# Mutations in an antibody Fv against a Lactobacillaceae helix-turn-helix regulator

## The starting design

The starting design was an antibody Fv set against a helix-turn-helix transcriptional regulator from Lactobacillaceae, possibly a single domain of that protein. No binder was made or assayed, and all structures and binding effects are predictions.

Target: MGISEKIKQCRKQKNLTQKDLADELHLSRKTISGWENGRGYPDIKSITQLSDIFGISVDDLLRDDNLLEHYADQDKRSLLANKIAQLHII

Starting Fv: VH: EVKLVESGGGLVQPGGSLKLSCAASGITLSDYAMSWVRQTPEKRLEWVAYINRRGTVTYYPDTVKGRFTISRDNAKNSLYLQMSSLRSEDTAMYYCAREDVSDGDDSALDVWGAGTTVTVSS VL: DIQMTQSPSSLSASLGGKVTITCKASQDIDKELAWYQHKPGKGPRLLIQYGSTLAPDIPSRFTGSGSGRDYSFSISNLEPEDIAIYYCLQLLDPYTFGGGTQLEIK

In silico complex, binder last:
Amino acid sequence: MGISEKIKQCRKQKNLTQKDLADELHLSRKTISGWENGRGYPDIKSITQLSDIFGISVDDLLRDDNLLEHYADQDKRSLLANKIAQLHII
Amino acid sequence: EVKLVESGGGLVQPGGSLKLSCAASGITLSDYAMSWVRQTPEKRLEWVAYINRRGTVTYYPDTVKGRFTISRDNAKNSLYLQMSSLRSEDTAMYYCAREDVSDGDDSALDVWGAGTTVTVSS
Amino acid sequence: DIQMTQSPSSLSASLGGKVTITCKASQDIDKELAWYQHKPGKGPRLLIQYGSTLAPDIPSRFTGSGSGRDYSFSISNLEPEDIAIYYCLQLLDPYTFGGGTQLEIK
Repeated sequence: MGISEKIKQCRKQKNLTQKDLADELHLSRKTISGWENGRGYPDIKSITQLSDIFGISVDDLLRDDNLLEHYADQDKRSLLANKIAQLHII
Repeated sequence: EVKLVESGGGLVQPGGSLKLSCAASGITLSDYAMSWVRQTPEKRLEWVAYINRRGTVTYYPDTVKGRFTISRDNAKNSLYLQMSSLRSEDTAMYYCAREDVSDGDDSALDVWGAGTTVTVSS
Repeated sequence: DIQMTQSPSSLSASLGGKVTITCKASQDIDKELAWYQHKPGKGPRLLIQYGSTLAPDIPSRFTGSGSGRDYSFSISNLEPEDIAIYYCLQLLDPYTFGGGTQLEIK
């Protein structure tokens, strides 16, 4: 299950609207809609906040997703990969 | 039947204060984000306050920030707008409005009251 | 702030006719746009949401379309009860109304 589908499912399981989630993250509703529809990807800060809000590990949030490949293709591979590895260890 | 009823409007001097109320029936307000919207004498609609379902996040435009406070009492199924430091440009019909809780991407202010009039006159 | 430019400010049309109102946003609002009807003594009535989705119990003679920055709203088969002021609202962030369009039936 990709990150877009996981965000939508977890949000609905917590009985949150897109606006509710956006309000908690201090983001626009458009940003949440973009994540859920594959028009954008969460940054590392947002990944950790989603993990906290949904009550699931970063590993479970990122499992079976191509998010690392996406950030590597945008010349952010070393920074993002180090951050994700730190979260998995911790 | 879903119904929103505003009250508490009236005539007030510049610099004065008013507290508007919005009583809901036919719905549980705690399930919805809520807003206040005003219509000026020039027939312009202006959003003036937003509060999320739990009351933990509020937003205001710069024109009223610091002067208006939105609040809710979910036990009384009611929404409030405390207005202070009122100015003549705050003269308007004030409506409370419910945000649509529909799933996913649809969003709208879908249920409105009939409004309460605030007149700020020197 | 996202500004909404609504045109025209007033319209006059015949019973049974068709009118079209437009709203242009200052930036892409991704169909986060609703259309409202407002009559004196009542609260605004939601007609169209998400650019084109008809609200519950609204007749299909009301239609909305558009994307990006450019949105249109039409009323077909005009009836006397359609005399009102019509507004668009962008709901992307923060909420901003168009300036309104007064519809008259002659």

Residues are numbered sequentially along each chain. In CDR-H2, heavy-chain Tyr50 lay against target Lys19 and hydrogen-bonded to target Asp23, which heavy-chain Val57 also touched. Heavy-chain Arg53 bound target Asp20 and the Asn15 backbone. Salt bridges joined heavy-chain Asp103 to target Lys12, light-chain Asp30 to target Arg39, and light-chain Glu32 to target Arg29. Light-chain Leu92 rested on target Lys30.

Each mutant was built on, and compared with, the best design so far, called the incumbent.

## Light-chain Asp93→Met

Asp93, in CDR-L3, had no stable target contact. With methionine there, predicted affinity increased, and the mutant became the incumbent. Met93 only grazed target Lys19, but the interface shifted: heavy-chain Val57, Tyr59 and Val101 gained contacts with target Glu24, His26 and Thr17, respectively, while heavy-chain Tyr50 left target Lys19 and light-chain Leu92 left target Lys30. The benefit may therefore have been indirect.

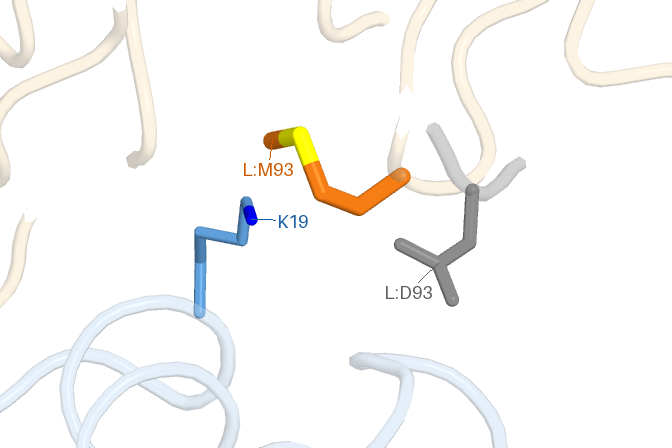
Light-chain Asp93→Met near target Lys19, with the old binder laid onto the new pose (old side chain gray, new orange, target residues blue). Only one of the repeated predictions is pictured each time, with dashes for its possible hydrogen bonds; the discussion ignores those that don't recur across predictions.

## Heavy-chain Tyr50→Phe

Tyr50 lay against target Asp23 and hydrogen-bonded to it. Computed binding went down sharply, and the mutant could not be placed reliably on the target. Phenylalanine lacks only the hydroxyl, which suggested that the bond to this helical aspartate was an anchor.

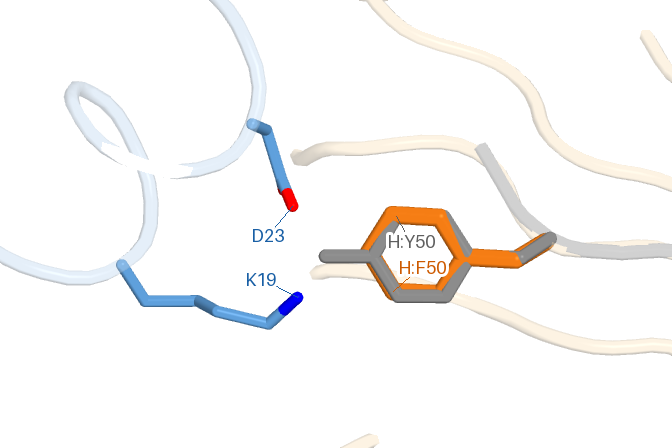
Heavy-chain Tyr50→Phe laid onto the earlier design's pose, with target Lys19 and Asp23.

## Heavy-chain Arg53→Lys

Arg53 formed a salt bridge with target Asp20 and a hydrogen bond to the target Asn15 backbone. Predicted binding was greatly reduced, and no dependable pose emerged. Positive charge alone was apparently insufficient: arginine's broad guanidinium group can span a carboxylate and a backbone carbonyl more readily than lysine's amine.

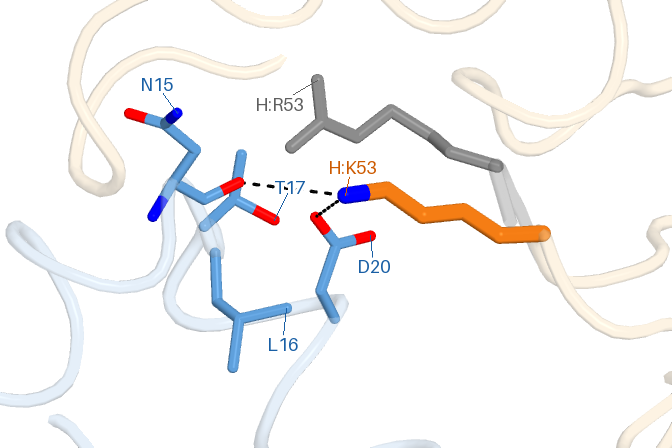
Heavy-chain Arg53→Lys with target Asn15, Leu16, Thr17 and Asp20.

## Light-chain Asp30→Gln

In the incumbent, this CDR-L1 aspartate lay against target Lys30 and formed a salt bridge with it. Predicted binding was essentially unchanged, and the incumbent stayed. Gln30 still touched the lysine, while heavy-chain Asp105 gained a salt bridge to it, possibly compensating for the one lost.

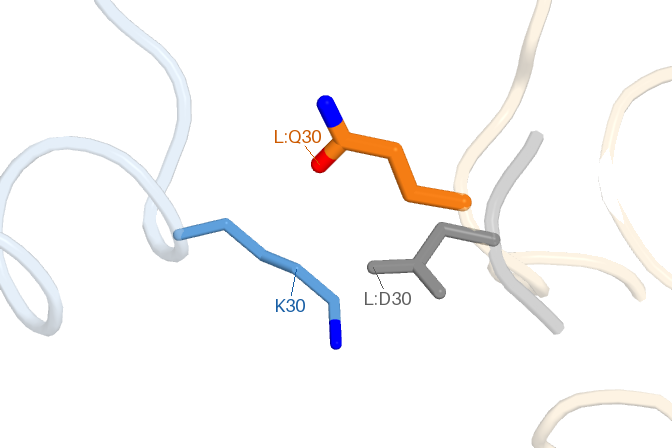
Light-chain Asp30→Gln beside target Lys30.

## Light-chain Met93→Ile

Met93 made only glancing contact with target Lys19. Predicted affinity hardly moved, so methionine was retained. Ile93 brushed the same lysine, and light-chain Asp30 lost its packing against target Lys30. So little engaged, position 93 seemed to accept either hydrophobic shape.

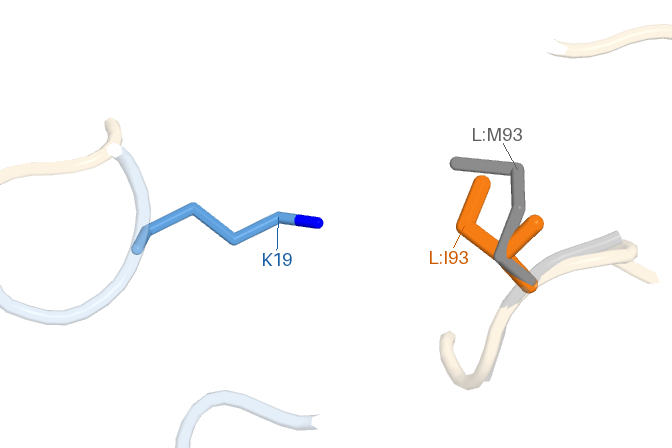
Light-chain Met93→Ile near target Lys19.

## Heavy-chain Gly104→Lys / light-chain Pro94→Tyr

Gly104, in CDR-H3, hydrogen-bonded to target Arg29 through its backbone, while Pro94, in CDR-L3, had no lasting contact. Predicted affinity increased greatly, and both mutations were carried forward.

Lys104 kept the backbone bond. Tyr94 hydrogen-bonded to target Asp23 and lay against His26, a pairing suited to a hydroxyl on an aromatic ring. Heavy-chain Tyr50 regained target Lys19, and light-chain Leu92 settled against target Ser28 and Lys30. The contacts pointed toward Tyr94, but neither mutation was tried alone.

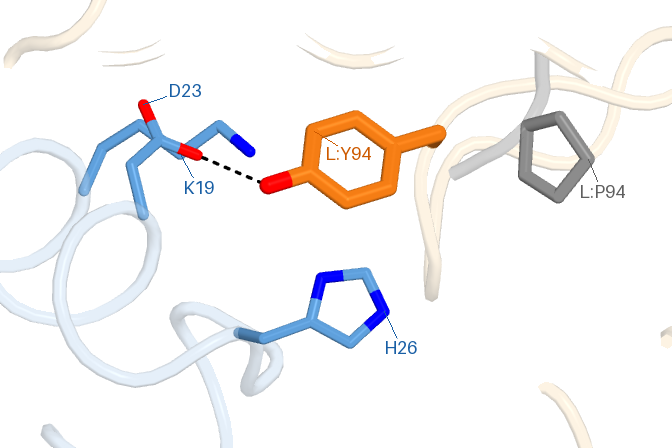
Light-chain Pro94→Tyr with target Lys19, Asp23 and His26.

## Light-chain Ile29→Leu

Ile29, in CDR-L1, had no regular contact with the target. Computed binding stayed level, and the mutation was not kept. Leu29 was likewise uninvolved, consistent with a conservative exchange outside the interface, although heavy-chain Asp103 gained a backbone hydrogen bond to target Arg29.

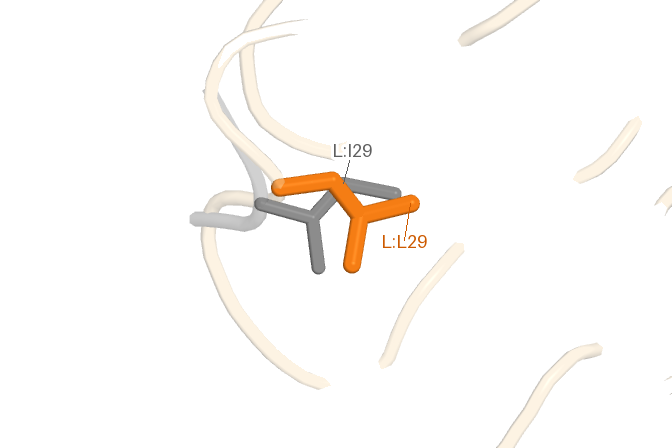
Light-chain Ile29→Leu, with no target residue close enough to draw.

## Light-chain Met93→Ile beside Tyr94

Met93 now lay along the target loop formed by His26, Leu27 and Ser28. This time, predicted binding was strongly reduced. Ile93 made no persistent contact, and light-chain Tyr94 lost target Asp23 and His26, although heavy-chain Asn52 came to touch target Asp23. Long, flexible methionine probably fitted the loop in a way that shorter, β-branched isoleucine could not, a difference that mattered once the position was engaged.

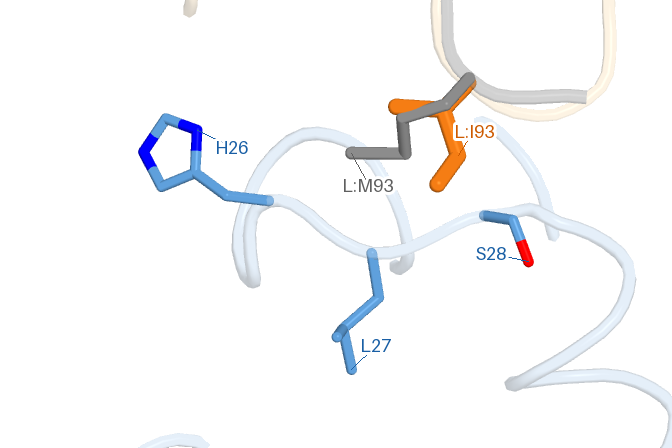
Light-chain Met93→Ile with target His26, Leu27 and Ser28.

## Heavy-chain Arg54→Phe

Arg54, in CDR-H2, only skimmed target Leu16. Computed binding went up, making this mutant the incumbent. Phe54 rested against target Leu16 and Asp20, while heavy-chain Thr56 lost a hydrogen bond to target Glu24. The ring likely offered the leucine a better nonpolar partner than the charged arginine had.

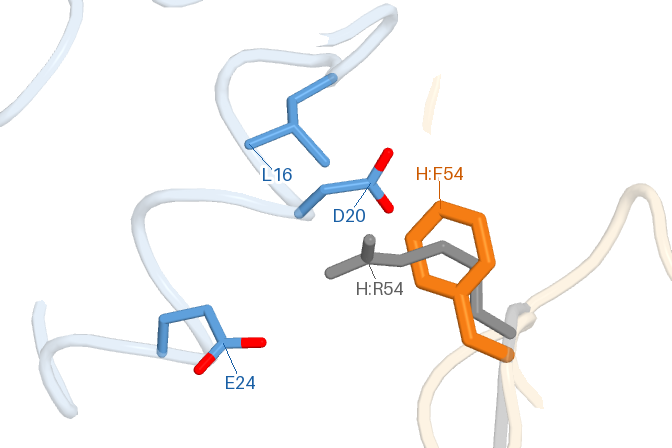
Heavy-chain Arg54→Phe with target Leu16, Asp20 and Glu24.

## Heavy-chain Tyr50→Thr / light-chain Asp30→Tyr

Tyr50 contacted target Lys19 and hydrogen-bonded to Asp23. Asp30 held target Lys30 through packing, a salt bridge and a backbone hydrogen bond. The pair caused a large decrease in predicted affinity and left the binding pose uncertain. The earlier phenylalanine result cast suspicion on position 50, but this mutant could not separate the effects.

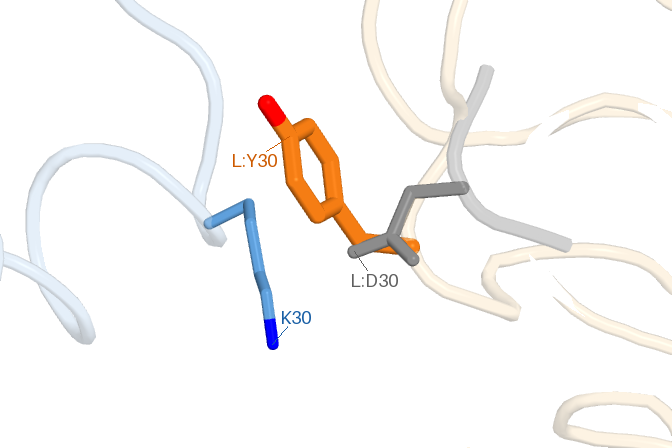
Light-chain Asp30→Tyr beside target Lys30.

## Heavy-chain Tyr50→Thr

Here Tyr50, the partner of target Lys19 and Asp23, was replaced alone. Computed binding fell steeply. Thr50 had no stable contact, light-chain Tyr94 lost target Asp23 and His26, and heavy-chain Tyr59 switched its hydrogen bond from target His26 to Asp23. Heavy-chain Thr56 regained target Glu24.

Threonine has a hydroxyl without the reach, and phenylalanine the ring without the hydroxyl, so the site apparently needed both. This mutation could suffice to explain the preceding result, leaving light-chain Tyr30 unresolved.

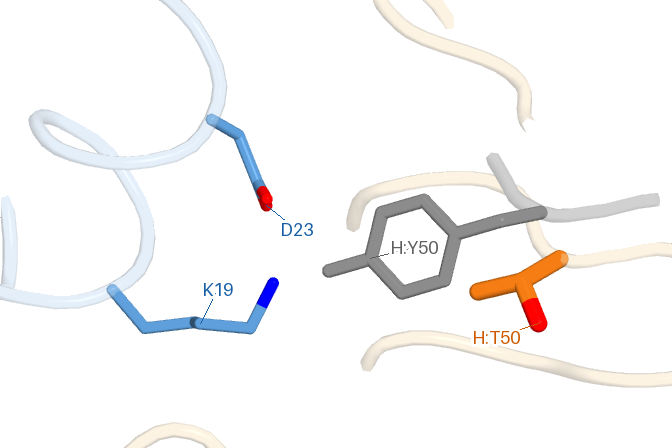
Heavy-chain Tyr50→Thr with target Lys19 and Asp23.

## Light-chain Leu92→Tyr

Leu92, in CDR-L3, rested against target Ser28 and Lys30. Predicted binding was about the same, and leucine remained. Tyr92 covered the same residues, suggesting that either an aliphatic or an aromatic surface would serve.

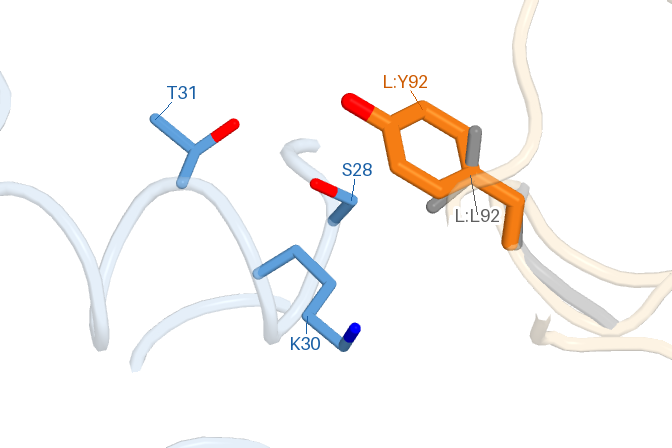
Light-chain Leu92→Tyr with target Ser28, Lys30 and Thr31.

## Heavy-chain Phe54→Val / light-chain Leu92→Asp

Phe54 covered target Leu16 and Asp20, and Leu92 covered target Ser28 and Lys30. Predicted affinity decreased markedly. Val54 lost steady contact, Asp92 only grazed its partners, and light-chain Asp30 lost its backbone bond to target Lys30. Both mutations removed nonpolar surface, a plausible cause, though their shares were unknown. The new aspartate formed no salt bridge with the nearby lysine.

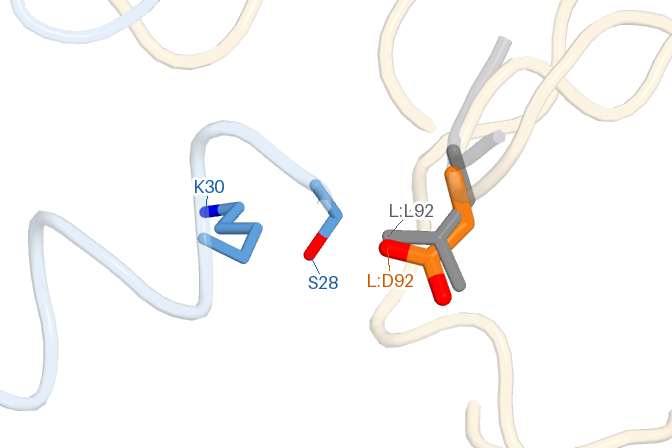
Light-chain Leu92→Asp with target Ser28 and Lys30.

## Heavy-chain Asp105→Met

Asp105, in CDR-H3, formed a salt bridge with target Arg29. Computed binding went down with this mutation. Met105 made only marginal contact with the arginine, and light-chain Asp30 lost its packing against target Lys30. A neutral side chain probably could not replace the charge pairing at this basic patch.

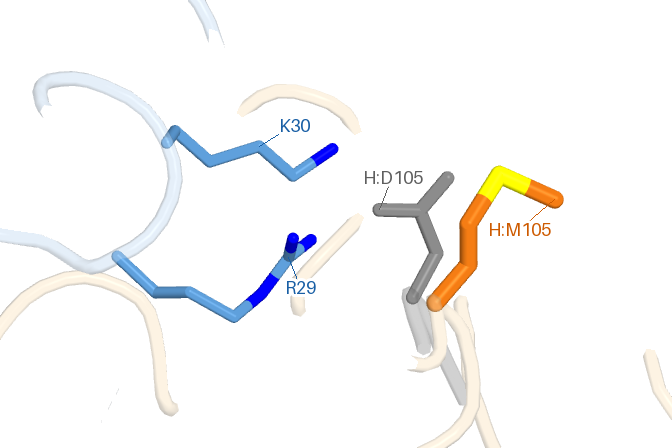
Heavy-chain Asp105→Met with target Arg29 and Lys30.

## Heavy-chain Ser102→Arg / light-chain Met93→Ile

Ser102, in CDR-H3, lightly touched target Arg29, while Met93 lay along target His26, Leu27 and Ser28. Predicted binding was much reduced. Arg102 just reached target Thr17, and Ile93 disengaged. Light-chain Asp30, Leu92 and Tyr94 also lost contacts, although heavy-chain Thr56 bonded to target Glu24. Isoleucine alone had already been costly beside Tyr94, so the decrease could not be assigned to Arg102.

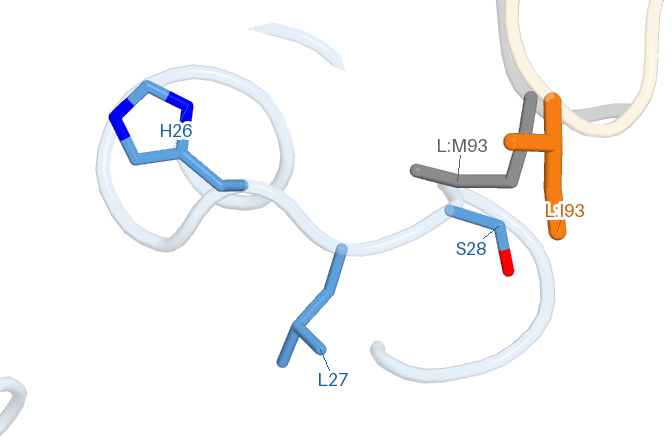
Light-chain Met93→Ile with target His26, Leu27 and Ser28.

## Heavy-chain Arg53→Lys / light-chain Tyr94→Ala

Arg53 bridged target Asp20 and the Asn15 backbone, and Tyr94 engaged target Asp23 and His26. Computed binding dropped far below the incumbent's, with no trustworthy placement on the target. Alanine could supply neither Tyr94's ring nor its hydroxyl, but Lys53 alone had earlier had a similar effect, so the cost of Ala94 remained unknown.

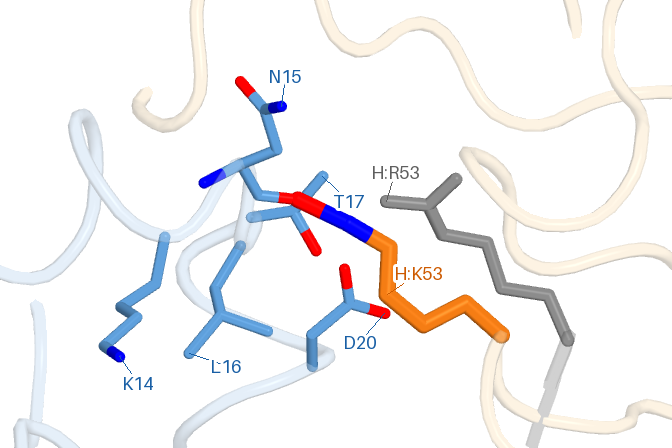
Heavy-chain Arg53→Lys with target Lys14, Asn15, Leu16, Thr17 and Asp20.

## Light-chain Glu32→Tyr

Glu32, in CDR-L1, lay against target Lys30 and formed a salt bridge with it. Predicted affinity decreased. Tyr32 still touched the lysine and hydrogen-bonded to target Arg29, but light-chain Asp30 and Tyr50 lost hydrogen bonds to target Lys30, and light-chain Leu92 left target Ser28. The new bond apparently did not repay the lost charge and the disturbed network around the lysine.

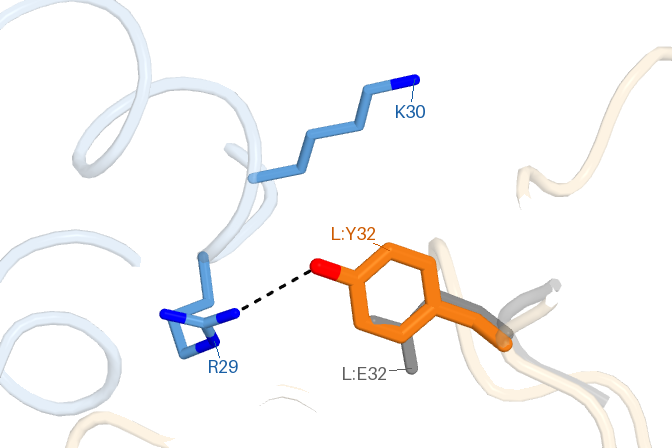
Light-chain Glu32→Tyr with target Arg29 and Lys30.

## The final design

The best design overall carried heavy-chain Arg54→Phe / Gly104→Lys and light-chain Asp93→Met / Pro94→Tyr. Its predicted binding was greatly improved over the start, and its interface was modelled with confidence.

Final Fv: VH: EVKLVESGGGLVQPGGSLKLSCAASGITLSDYAMSWVRQTPEKRLEWVAYINRFGTVTYYPDTVKGRFTISRDNAKNSLYLQMSSLRSEDTAMYYCAREDVSDKDDSALDVWGAGTTVTVSS VL: DIQMTQSPSSLSASLGGKVTITCKASQDIDKELAWYQHKPGKGPRLLIQYGSTLAPDIPSRFTGSGSGRDYSFSISNLEPEDIAIYYCLQLLMYYTFGGGTQLEIK

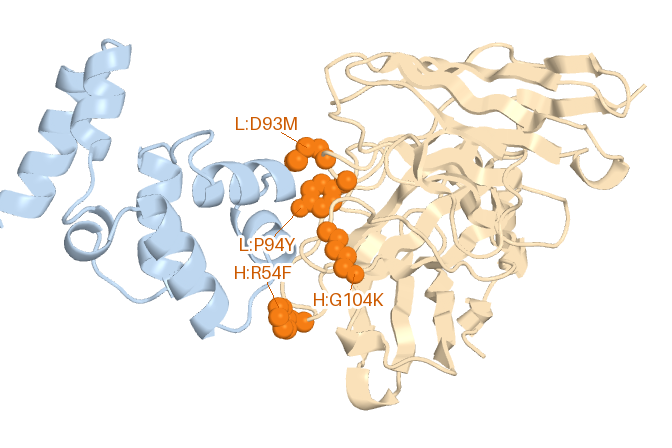
The final complex, with the target pale blue, the binder pale orange and side chains that differ from the start as orange spheres.

## What the predictions favored

The predictions favored precise polar partners for the target's helical Asp20 and Asp23. Heavy-chain position 53 called for arginine, spanning target Asp20 and the Asn15 backbone, and heavy-chain position 50 for tyrosine, reaching target Asp23. Heavy-chain Tyr59 and light-chain Tyr94 also engaged target Asp23 and His26, although their separate contributions were not established.

Against the target's loops, large nonpolar side chains were preferred: phenylalanine at heavy-chain 54 over target Leu16, methionine at light-chain 93 along target His26 to Ser28, and leucine or tyrosine at light-chain 92.

Target Arg29 and Lys30 were best met by acids at heavy-chain 105 and light-chain 32, whereas light-chain 30 tolerated glutamine when tried. Heavy-chain Asp103, paired with target Arg11 in the final model, was never varied.

The predictions argued against neutralizing heavy-chain Asp105 or light-chain Glu32, and against shrinking heavy-chain 54 and light-chain 92 together. Even conservative exchanges were best avoided where the fit was close: phenylalanine for heavy-chain Tyr50, lysine for heavy-chain Arg53, and isoleucine for light-chain Met93 once it lay against the target loop.